Side-chain edits to an antibody Fv modelled against Prp

The target is the ribosomal processing cysteine protease Prp from Eubacteriales: MISVIFQRKEEKIVSFNISGHAESVDEGYDLVCCAVSAISITIANGITEILNIDAPTKVKDGFLSLCLEGISKAKVEECQVLLETMLLGLKNVEYSYGDYINIIVEEV

The starting Fv has a heavy chain (HC) and a light chain (LC), each numbered sequentially: VH: QVQLVQSGAEVKKPGASVKVSCKAFGYTSNLYRMHWVRQAPGQGLEWVGWILMLNGLTNYAQKFQGRVTMTRDTSISTAYMELSRLRSDDTAVYYCAREHLDYNGLDIWGQGTMVTVSS VL: DIQMTQSPSSVSASVGDRVTIACRASESIIRALNWYQQRPGKAPQLLIYAASNLVSGVPSRFSGSGSGTDFTLTINSLQPEDFATYYCQQFYGSPWTFGGGTKLEIK

Predicted starting complex, target first:
């Protein structure tokens, strides 16, 4: 099961955390893991490489996180289209593959 | 303001089918799941399944698989649930409810449709 | 299927009381739990999502807590409109499942 947690503050998405493995296949490339990685890495790179926002990120096997701690309110606002698009994209994966991914949105 | 309005009460005989409609007002996006939940008299809530309004993808509780069909007509913002081969223990109020994207919960409910199955 | 067990099945309380309702999942659901209120003759209404987050417009006397398998709904300083049936519901896995409900009655 892939676990995805988005955090909101004052209605803005301020972080995401992705952990676990889908286990939709026994060996080789897991299609659900590939879909989640493609969406999440693209959005993270959009924030860091296209918007040039230095958001703290962590990447390791079975884990990806991004946090907007210490980022100005104006820059947090610039990220919202990307972050809301990420939430929507991962929701669409969950609708099709709900046995392998769960998404929680919570407030901080 | 979003509102879900359901079709009126139905009385059916065992072996018949029923089709309940649920029309959405005040919301134009199709990017949500419409759920169906039933409640037998004096009993708790039982999940029947969902339909994704965008493309018609469905997921049914195993108990209803083979007897339930969920459809939608996006041109009139309406979802449908049809339950076939009715029996007396299908007597319940049937609710449609919209899933909220963030909450993963059913934030807008229809008024309910009473379906009575009696011989 | 993930089974949701609520306790108690009913509780009697007075206006102004504090009430706690428990919900247990048959396996860990992390925080994938919602709470609903159903007044007699009405459709359910979502109160709390993701174990502890209040839906917009829900009074602050409602609170939720827990993670994993054990969850609670707390109502501080009961009001007359709070006498209803309360359901927990998990969204961690398919099928979605509800607890059996807790009926809150006026003493």
């Amino acid at each position: 099961m892939i676990s995805v947690i988005f955090q909101r503050k004052e209605e803005k998405i301020v972080s995401f955390n992705i952990s676990g493995h889908a286990e939709s296949v026994d060996e080789g490339y897991d299609l659900v893991c590939c879909a989640v990685s493609a969406i999440s890495i693209t959005i993270a790179n959009g924030i860091t490489e296209i918007l040039n926002i230095d958001a703290p990120t962590k990447v390791k096997d079975g884990f990806l996180s991004l946090c907007l701690e210490g980022i100005s309110k104006a820059k947090v606002e610039e990220c919202q289209v990307l972050l809301e698009t990420m939430l929507l994209g991962l929701k669409n994966v969950e609708y099709s593959y709900g046995d392998y991914i769960n998404i929680i949105v919570e407030e901080v | 303001q979003v509102q879900l309005v359901q079709s009126g009460a139905e009385v059916k005989k065992p072996g018949a089918s029923v089709k309940v409609s649920c029309k959405a007002f005040g919301y134009t996006s199709n990017l949500y799941r419409m759920h169906w939940v039933r409640q037998a008299p004096g009993q708790g809530l039982e999940w029947v399944g969902w339909i994704l309004m965008l493309n018609g993808l469905t997921n049914y509780a195993q108990k209803f698989q083979g007897r339930v069909t969920m459809t939608r007509d996006t041109s009139i913002s309406t979802a449908y649930m049809e339950l076939s081969r009715l029996r007396s223990d299908d007597t319940a109020v049937y609710y449609c409810a919209r899933e909220h994207l963030d909450y993963n919960g059913l934030d807008i409910w229809g008024q309910g449709t009473m379906v009575t199955v009696s011989s | 299927d993930i089974q949701m067990t609520q306790s108690p099945s009913s509780v009697s309380a007075s206006v102004g009381d504090r009430v706690t309702i428990a919900c247990r999942a048959s396996e860990s659901i992390i925080r994938a739990l919602n709470w609903y209120q159903q007044r007699p003759g009405k459709a359910p209404q979502l109160l709390i999502y993701a174990a502890s987050n209040l839906v917009s417009g829900v009074p602050s006397r409602f609170s939720g807590s827990g993670s994993g398998t054990d969850f609670t709904l707390t109502i501080n300083s009961l009001q007359p409109e709070d006498f209803a049936t309360y359901y927990c519901q998990q969204f961690y896995g398919s099928p979605w499942t509800f607890g059996g409900g807790t009926k809150l009655e006026i003493k």

Every structure and every change in binding described here is a computed prediction, not a measurement.

The first mutant carries LC S94R, replacing a CDR-L3 serine that only grazes target D99. For predicted binding, the edit is beneficial. The arginine hydrogen-bonds to the backbone of target E94 and Y95 and rests against G98, probably because its length brings it to carbonyls exposed near the end of a helix. This mutant becomes the reference, the best design so far, on which further edits are made.

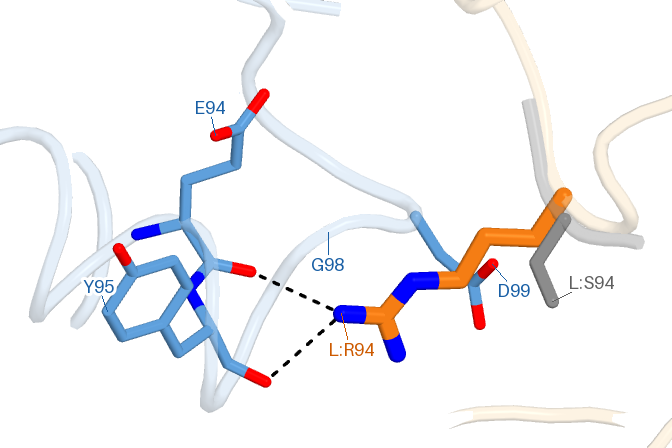
LC S94R beside target E94, Y95, G98 and D99, with the old side chain in gray, the new one in orange and target residues in blue. These views use one predicted model apiece and draw its polar contacts as dashes; the discussion ignores those that don't recur across predictions.

LC N53S shortens a CDR-L2 asparagine in marginal contact with target E106 and E107. Once it is introduced, the modelled interaction strengthens. The serine forms a hydrogen bond to the backbone of target E107, suggesting that a compact hydroxyl fits this strand better than the amide. The edit is carried forward.

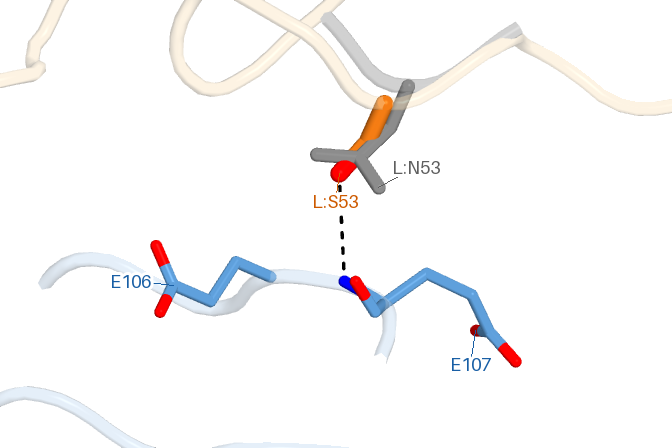
LC N53S beside target E106 and E107.

LC A32V enlarges a CDR-L1 alanine that sits against target I104. Set against the reference, the mutant is far inferior in predicted binding and is dropped. No reliable bound arrangement emerges. The alanine may already fill the available space, leaving no room for a branched side chain.

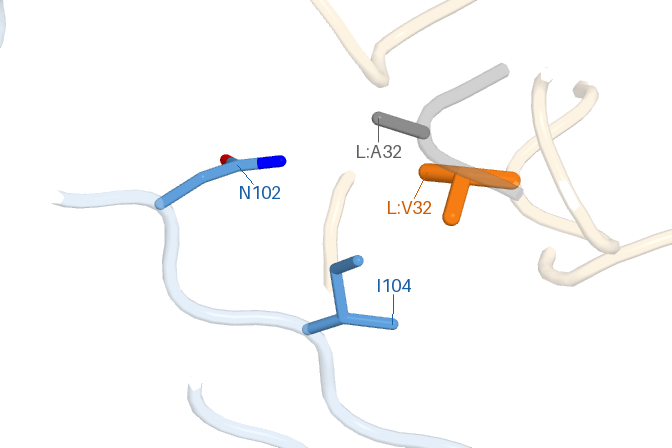
LC A32V beside target N102 and I104.

LC Y49W alters a framework tyrosine that skims target V105, E106 and E107. It yields a binder expected to grip the target much less firmly. The tryptophan lies more fully against those same residues, so lost contact does not explain the result; its bulk may disturb the fit of neighbouring loops. The tyrosine stays.

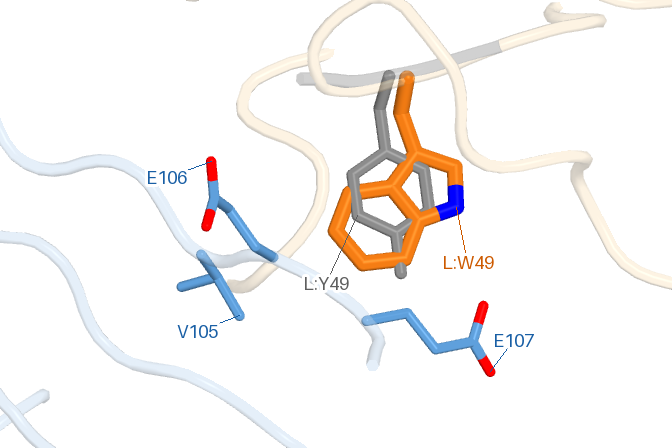
LC Y49W beside target V105, E106 and E107.

The next mutant combines HC L31R with the reversions LC S53N and LC R94S. In the reference, the CDR-H1 leucine brushes target Y95, while the serine and arginine make the backbone hydrogen bonds described above. The combination seems to hurt predicted binding greatly, and the complex cannot be modelled with confidence. Undoing two favourable edits is a likely cause, although the share of HC L31R is unknown. The reference stands.

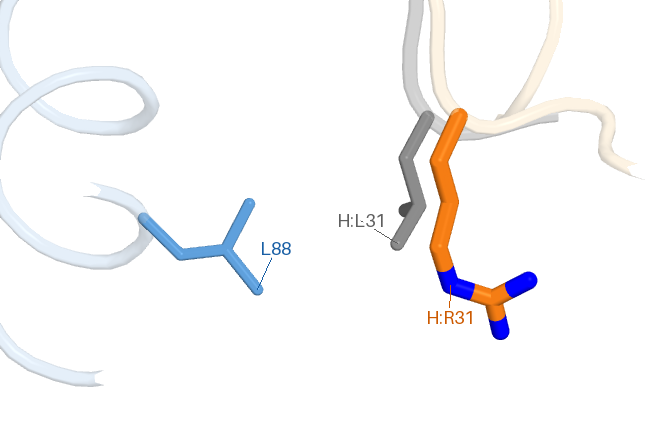
HC L31R near target L88, with the mutant laid onto the reference pose.

HC L101F, HC N104D and LC Y92F come together. In CDR-H3, the leucine contacts target K91, and the asparagine hydrogen-bonds to K91 and the backbone of target I103; the LC tyrosine lies against target M1 and N102. For computed binding, the set is very harmful and is discarded. HC F101 meets target L88, and LC F92 keeps the tyrosine's partners. HC D104 forms a salt bridge with target K91, but loses the backbone bond and approaches the like charge of target E94. These costs may outweigh the salt bridge, though this mutant isolates no edit.

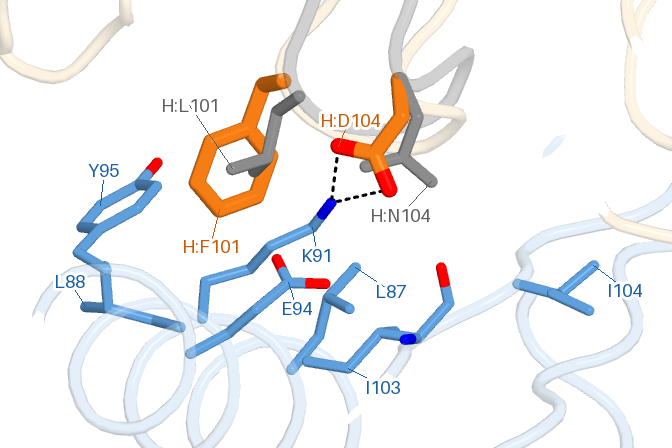
HC N104D and HC L101F among target L87, L88, K91, E94, Y95, I103 and I104.

Another mutant joins HC R33N, LC Y92Q and LC R94P. HC R33 leans on target Y95 near the like-charged K91, LC Y92 covers target M1 and N102, and LC R94 bonds to the helix backbone. With these edits, the predicted interaction weakens sharply, and none is kept. No dependable pose is found. Removing large contacting side chains from both chains plausibly takes away too much support, and proline cannot donate the arginine's hydrogen bonds.

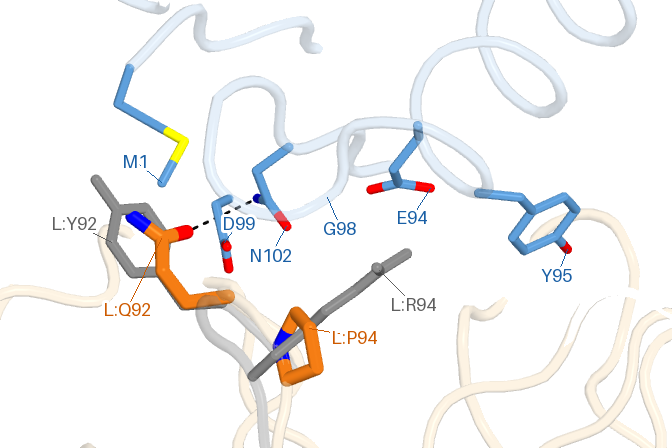
LC R94P and LC Y92Q with target M1, E94, Y95, G98, D99 and N102.

HC D102I, HC N104P and LC R94V each replace a polar residue. HC D102 forms a salt bridge with target R8 and touches V105, while HC N104 bonds to target K91 and I103, and LC R94 to target E94 and Y95. Compared with the reference, predicted binding is far inferior, and the mutant is rejected. Its placement is uncertain, but none of the new side chains can supply a charge or a hydrogen bond, which probably contributes.

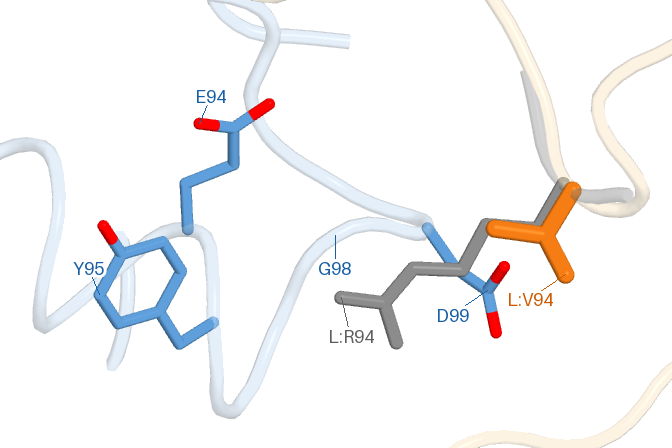
LC R94V near target E94, Y95, G98 and D99, with the mutant superimposed on the reference pose.

HC H100N changes a CDR-H3 histidine that has no consistent contact with the target. The resulting binder is predicted to hold on much less firmly, and it settles into no clear pose. Direct contacts offer no explanation, but the histidine may shape the loop that presents HC L101, D102 and N104. It is retained.

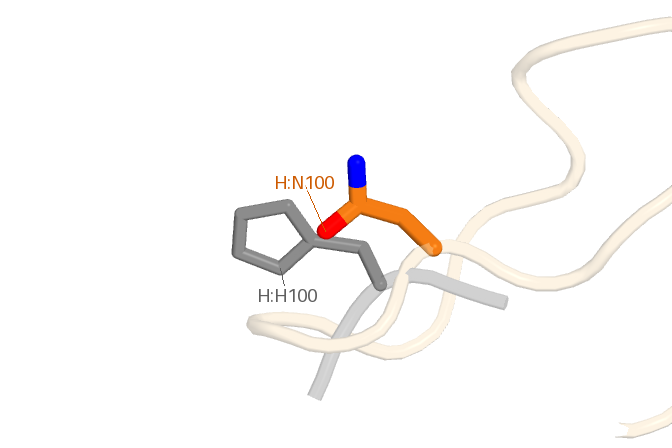
HC H100N, with no target residue close enough to be drawn.

HC L31I, HC L101F and LC Y49R follow as a group. HC L101 rests on target K91, whereas HC L31 just reaches target Y95 and LC Y49 lightly touches target V105 to E107. Together the edits seem to hurt modelled binding severely, and the reference is unchanged. Without a trustworthy structure, the loss cannot be traced to a particular contact or edit.

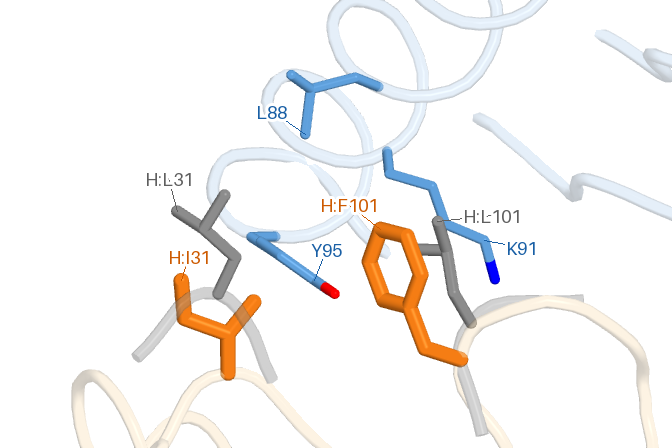
HC L101F and HC L31I with target L88, K91 and Y95.

HC L101F is now made alone, again replacing the leucine that rests on target K91. Its effect on predicted binding is beneficial. The phenylalanine lies across target L87, L88 and K91, and its backbone hydrogen-bonds to K91. The broader ring probably covers more of this hydrophobic helix face. The edit joins the reference, and the losses in the earlier mutants containing it likely arise from their other edits or from the combinations.

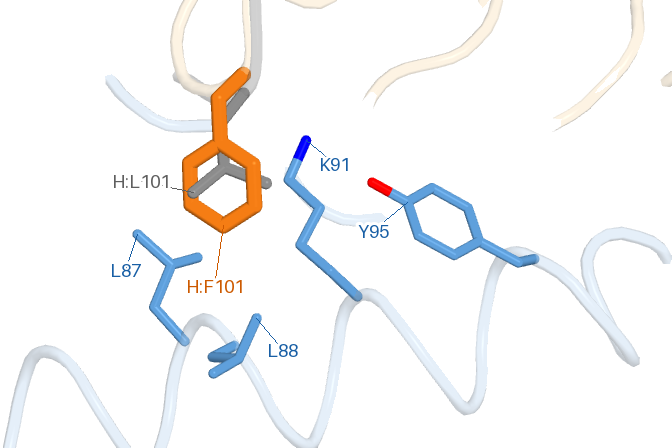
HC L101F beside target L87, L88, K91 and Y95.

HC S29F, HC L54N and HC L57I alter CDR-H1 and CDR-H2. Of the original residues, only HC L57 steadily touches the target, at Y95. Once the edits are introduced, the computed interaction weakens greatly, and they are set aside. No convincing complex is obtained. Altered loop conformations are a possible cause, but the contacts do not establish one.

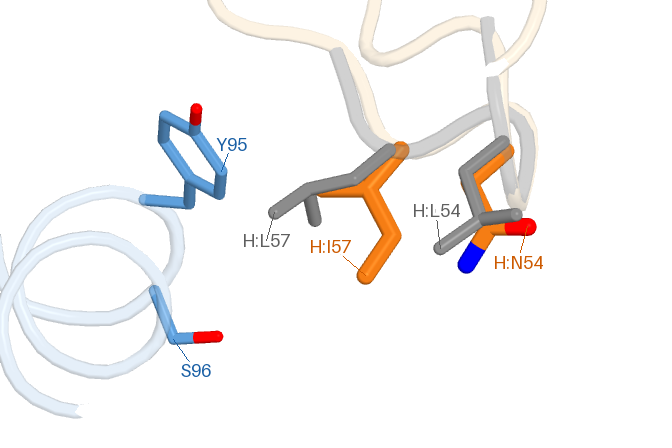
HC L57I and HC L54N near target Y95 and S96, with the mutant laid onto the reference pose.

HC M34I replaces a CDR-H1 methionine with no stable partner on the target. Set against the reference, its predicted binding is essentially indistinguishable. The isoleucine also stays out of contact, and presumably serves a similar hydrophobic role within the antibody. The edit is not adopted.

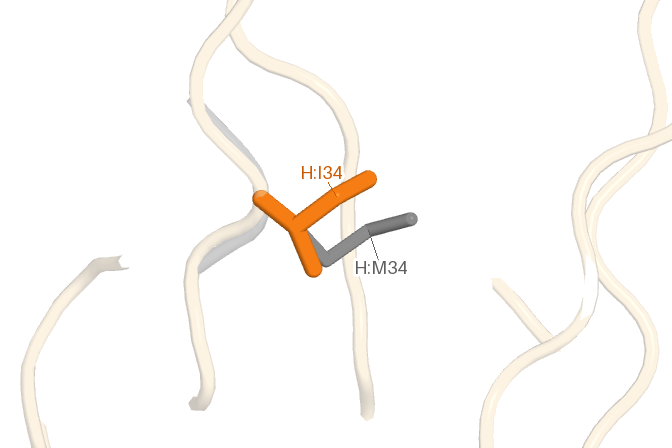
HC M34I, with no target residue near enough to be shown.

HC L57I returns with HC L106F and LC V55A. HC L57 lies against target Y95, and the other two residues make no lasting target contact. This yields a binder expected to grip less firmly than the reference, which remains in place. HC I57 only grazes target Y95 and S96, the other new residues stay clear, and a salt bridge between LC R94 and target E94 disappears. A shift in the antibody's internal packing could explain that indirect loss.

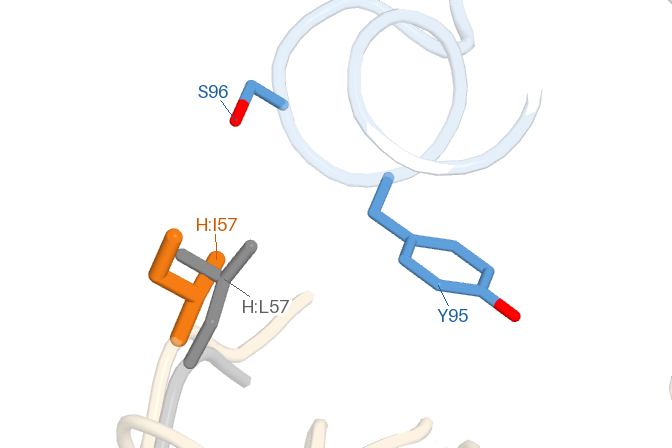
HC L57I beside target Y95 and S96.

LC F91Q replaces a CDR-L3 phenylalanine whose ring presses on target I104 and whose backbone hydrogen-bonds to target N102. The edit seems to hurt predicted binding and is not kept. The backbone bond survives, but the contact with I104 is lost, as is that between HC L57 and target Y95. A polar amide is probably a poor substitute for the ring against this nonpolar surface.

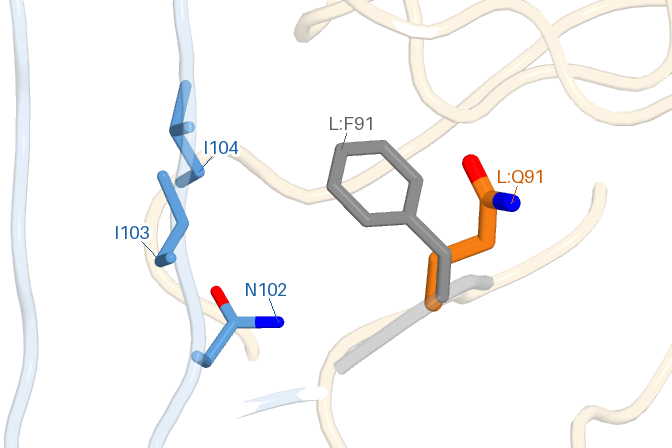
LC F91Q beside target N102, I103 and I104.

HC L31M changes a leucine that, in the current reference, sits on target L88. For predicted binding, the edit is inconsequential. The methionine reaches both target L88 and Y95, but its greater flexibility may offset the added contact. The reference keeps its leucine.

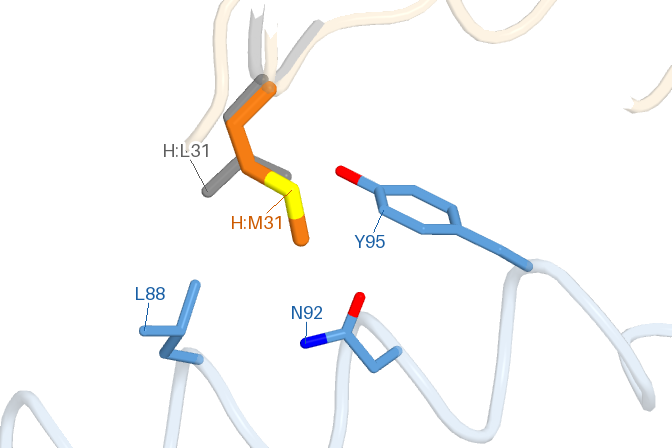
HC L31M beside target L88, N92 and Y95.

HC L57I is next combined with LC S52R and LC P95T. The leucine contacts target Y95, while neither LC residue steadily meets the target. With these edits, the modelled interaction strengthens, and all three are kept. HC I57 merely skims target Y95 and S96, and the new LC residues remain out of contact. LC R94 gains contact with target D99 but loses its bond to the E94 backbone. Also lost are a salt bridge from HC R33 to target E94 and the bond from HC N104 to the target I103 backbone. These contacts do not explain the gain. Replacing the proline may relax CDR-L3, or the added positive charge may suit the target's acidic end, but no single edit can be credited.

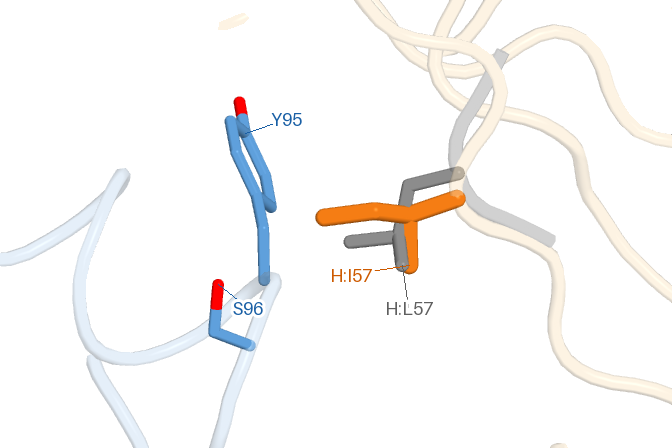
HC L57I with target Y95 and S96.

This mutant is the best design overall and is predicted to bind far better than the starting Fv. It carries HC L57I and L101F with LC S52R, N53S, S94R and P95T: VH: QVQLVQSGAEVKKPGASVKVSCKAFGYTSNLYRMHWVRQAPGQGLEWVGWILMLNGITNYAQKFQGRVTMTRDTSISTAYMELSRLRSDDTAVYYCAREHFDYNGLDIWGQGTMVTVSS VL: DIQMTQSPSSVSASVGDRVTIACRASESIIRALNWYQQRPGKAPQLLIYAARSLVSGVPSRFSGSGSGTDFTLTINSLQPEDFATYYCQQFYGRTWTFGGGTKLEIK

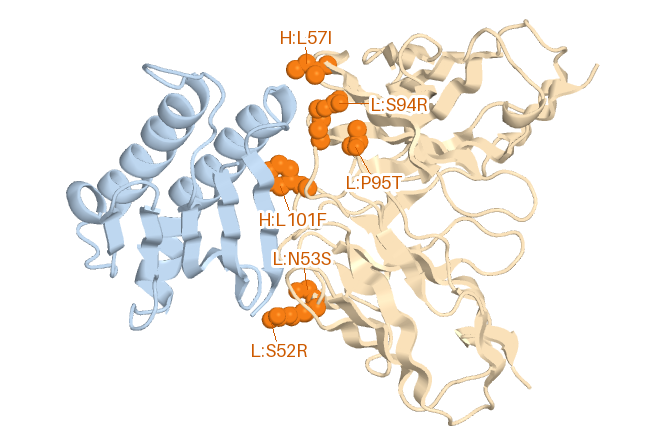
The whole final complex, with the target in pale blue, the binder in pale orange and side chains that differ from the start as orange spheres.

The predictions favour a binder that covers both the target's helix and its neighbouring strands. On the helix, they prefer phenylalanine to leucine at HC 101, against target L87, L88 and K91. Leucine or methionine serves at HC 31 against target L88, while HC R33 and L52 rest on target Y95. At the helix end and the loop beyond it, a long arginine at LC 94 is favoured over serine.

Along the strands, target I104 is met by LC I30, a small alanine at LC 32 and an aromatic ring at LC 91, with LC Y92 covering target M1 and N102. A short hydroxyl at LC 53 suits the backbone of target E107. The best model also retains complementary charges, HC D102 with target R8 and LC R31 with target E106, although neither is tested alone.

The predictions argue against added bulk at LC 32 or LC 49, glutamine at LC 91, and asparagine in place of HC H100, despite that histidine's lack of steady contact. Less certainly, because the evidence comes from combined edits, they disfavour an acidic HC 104 near target E94 and the removal of the polar side chains of CDR-H3.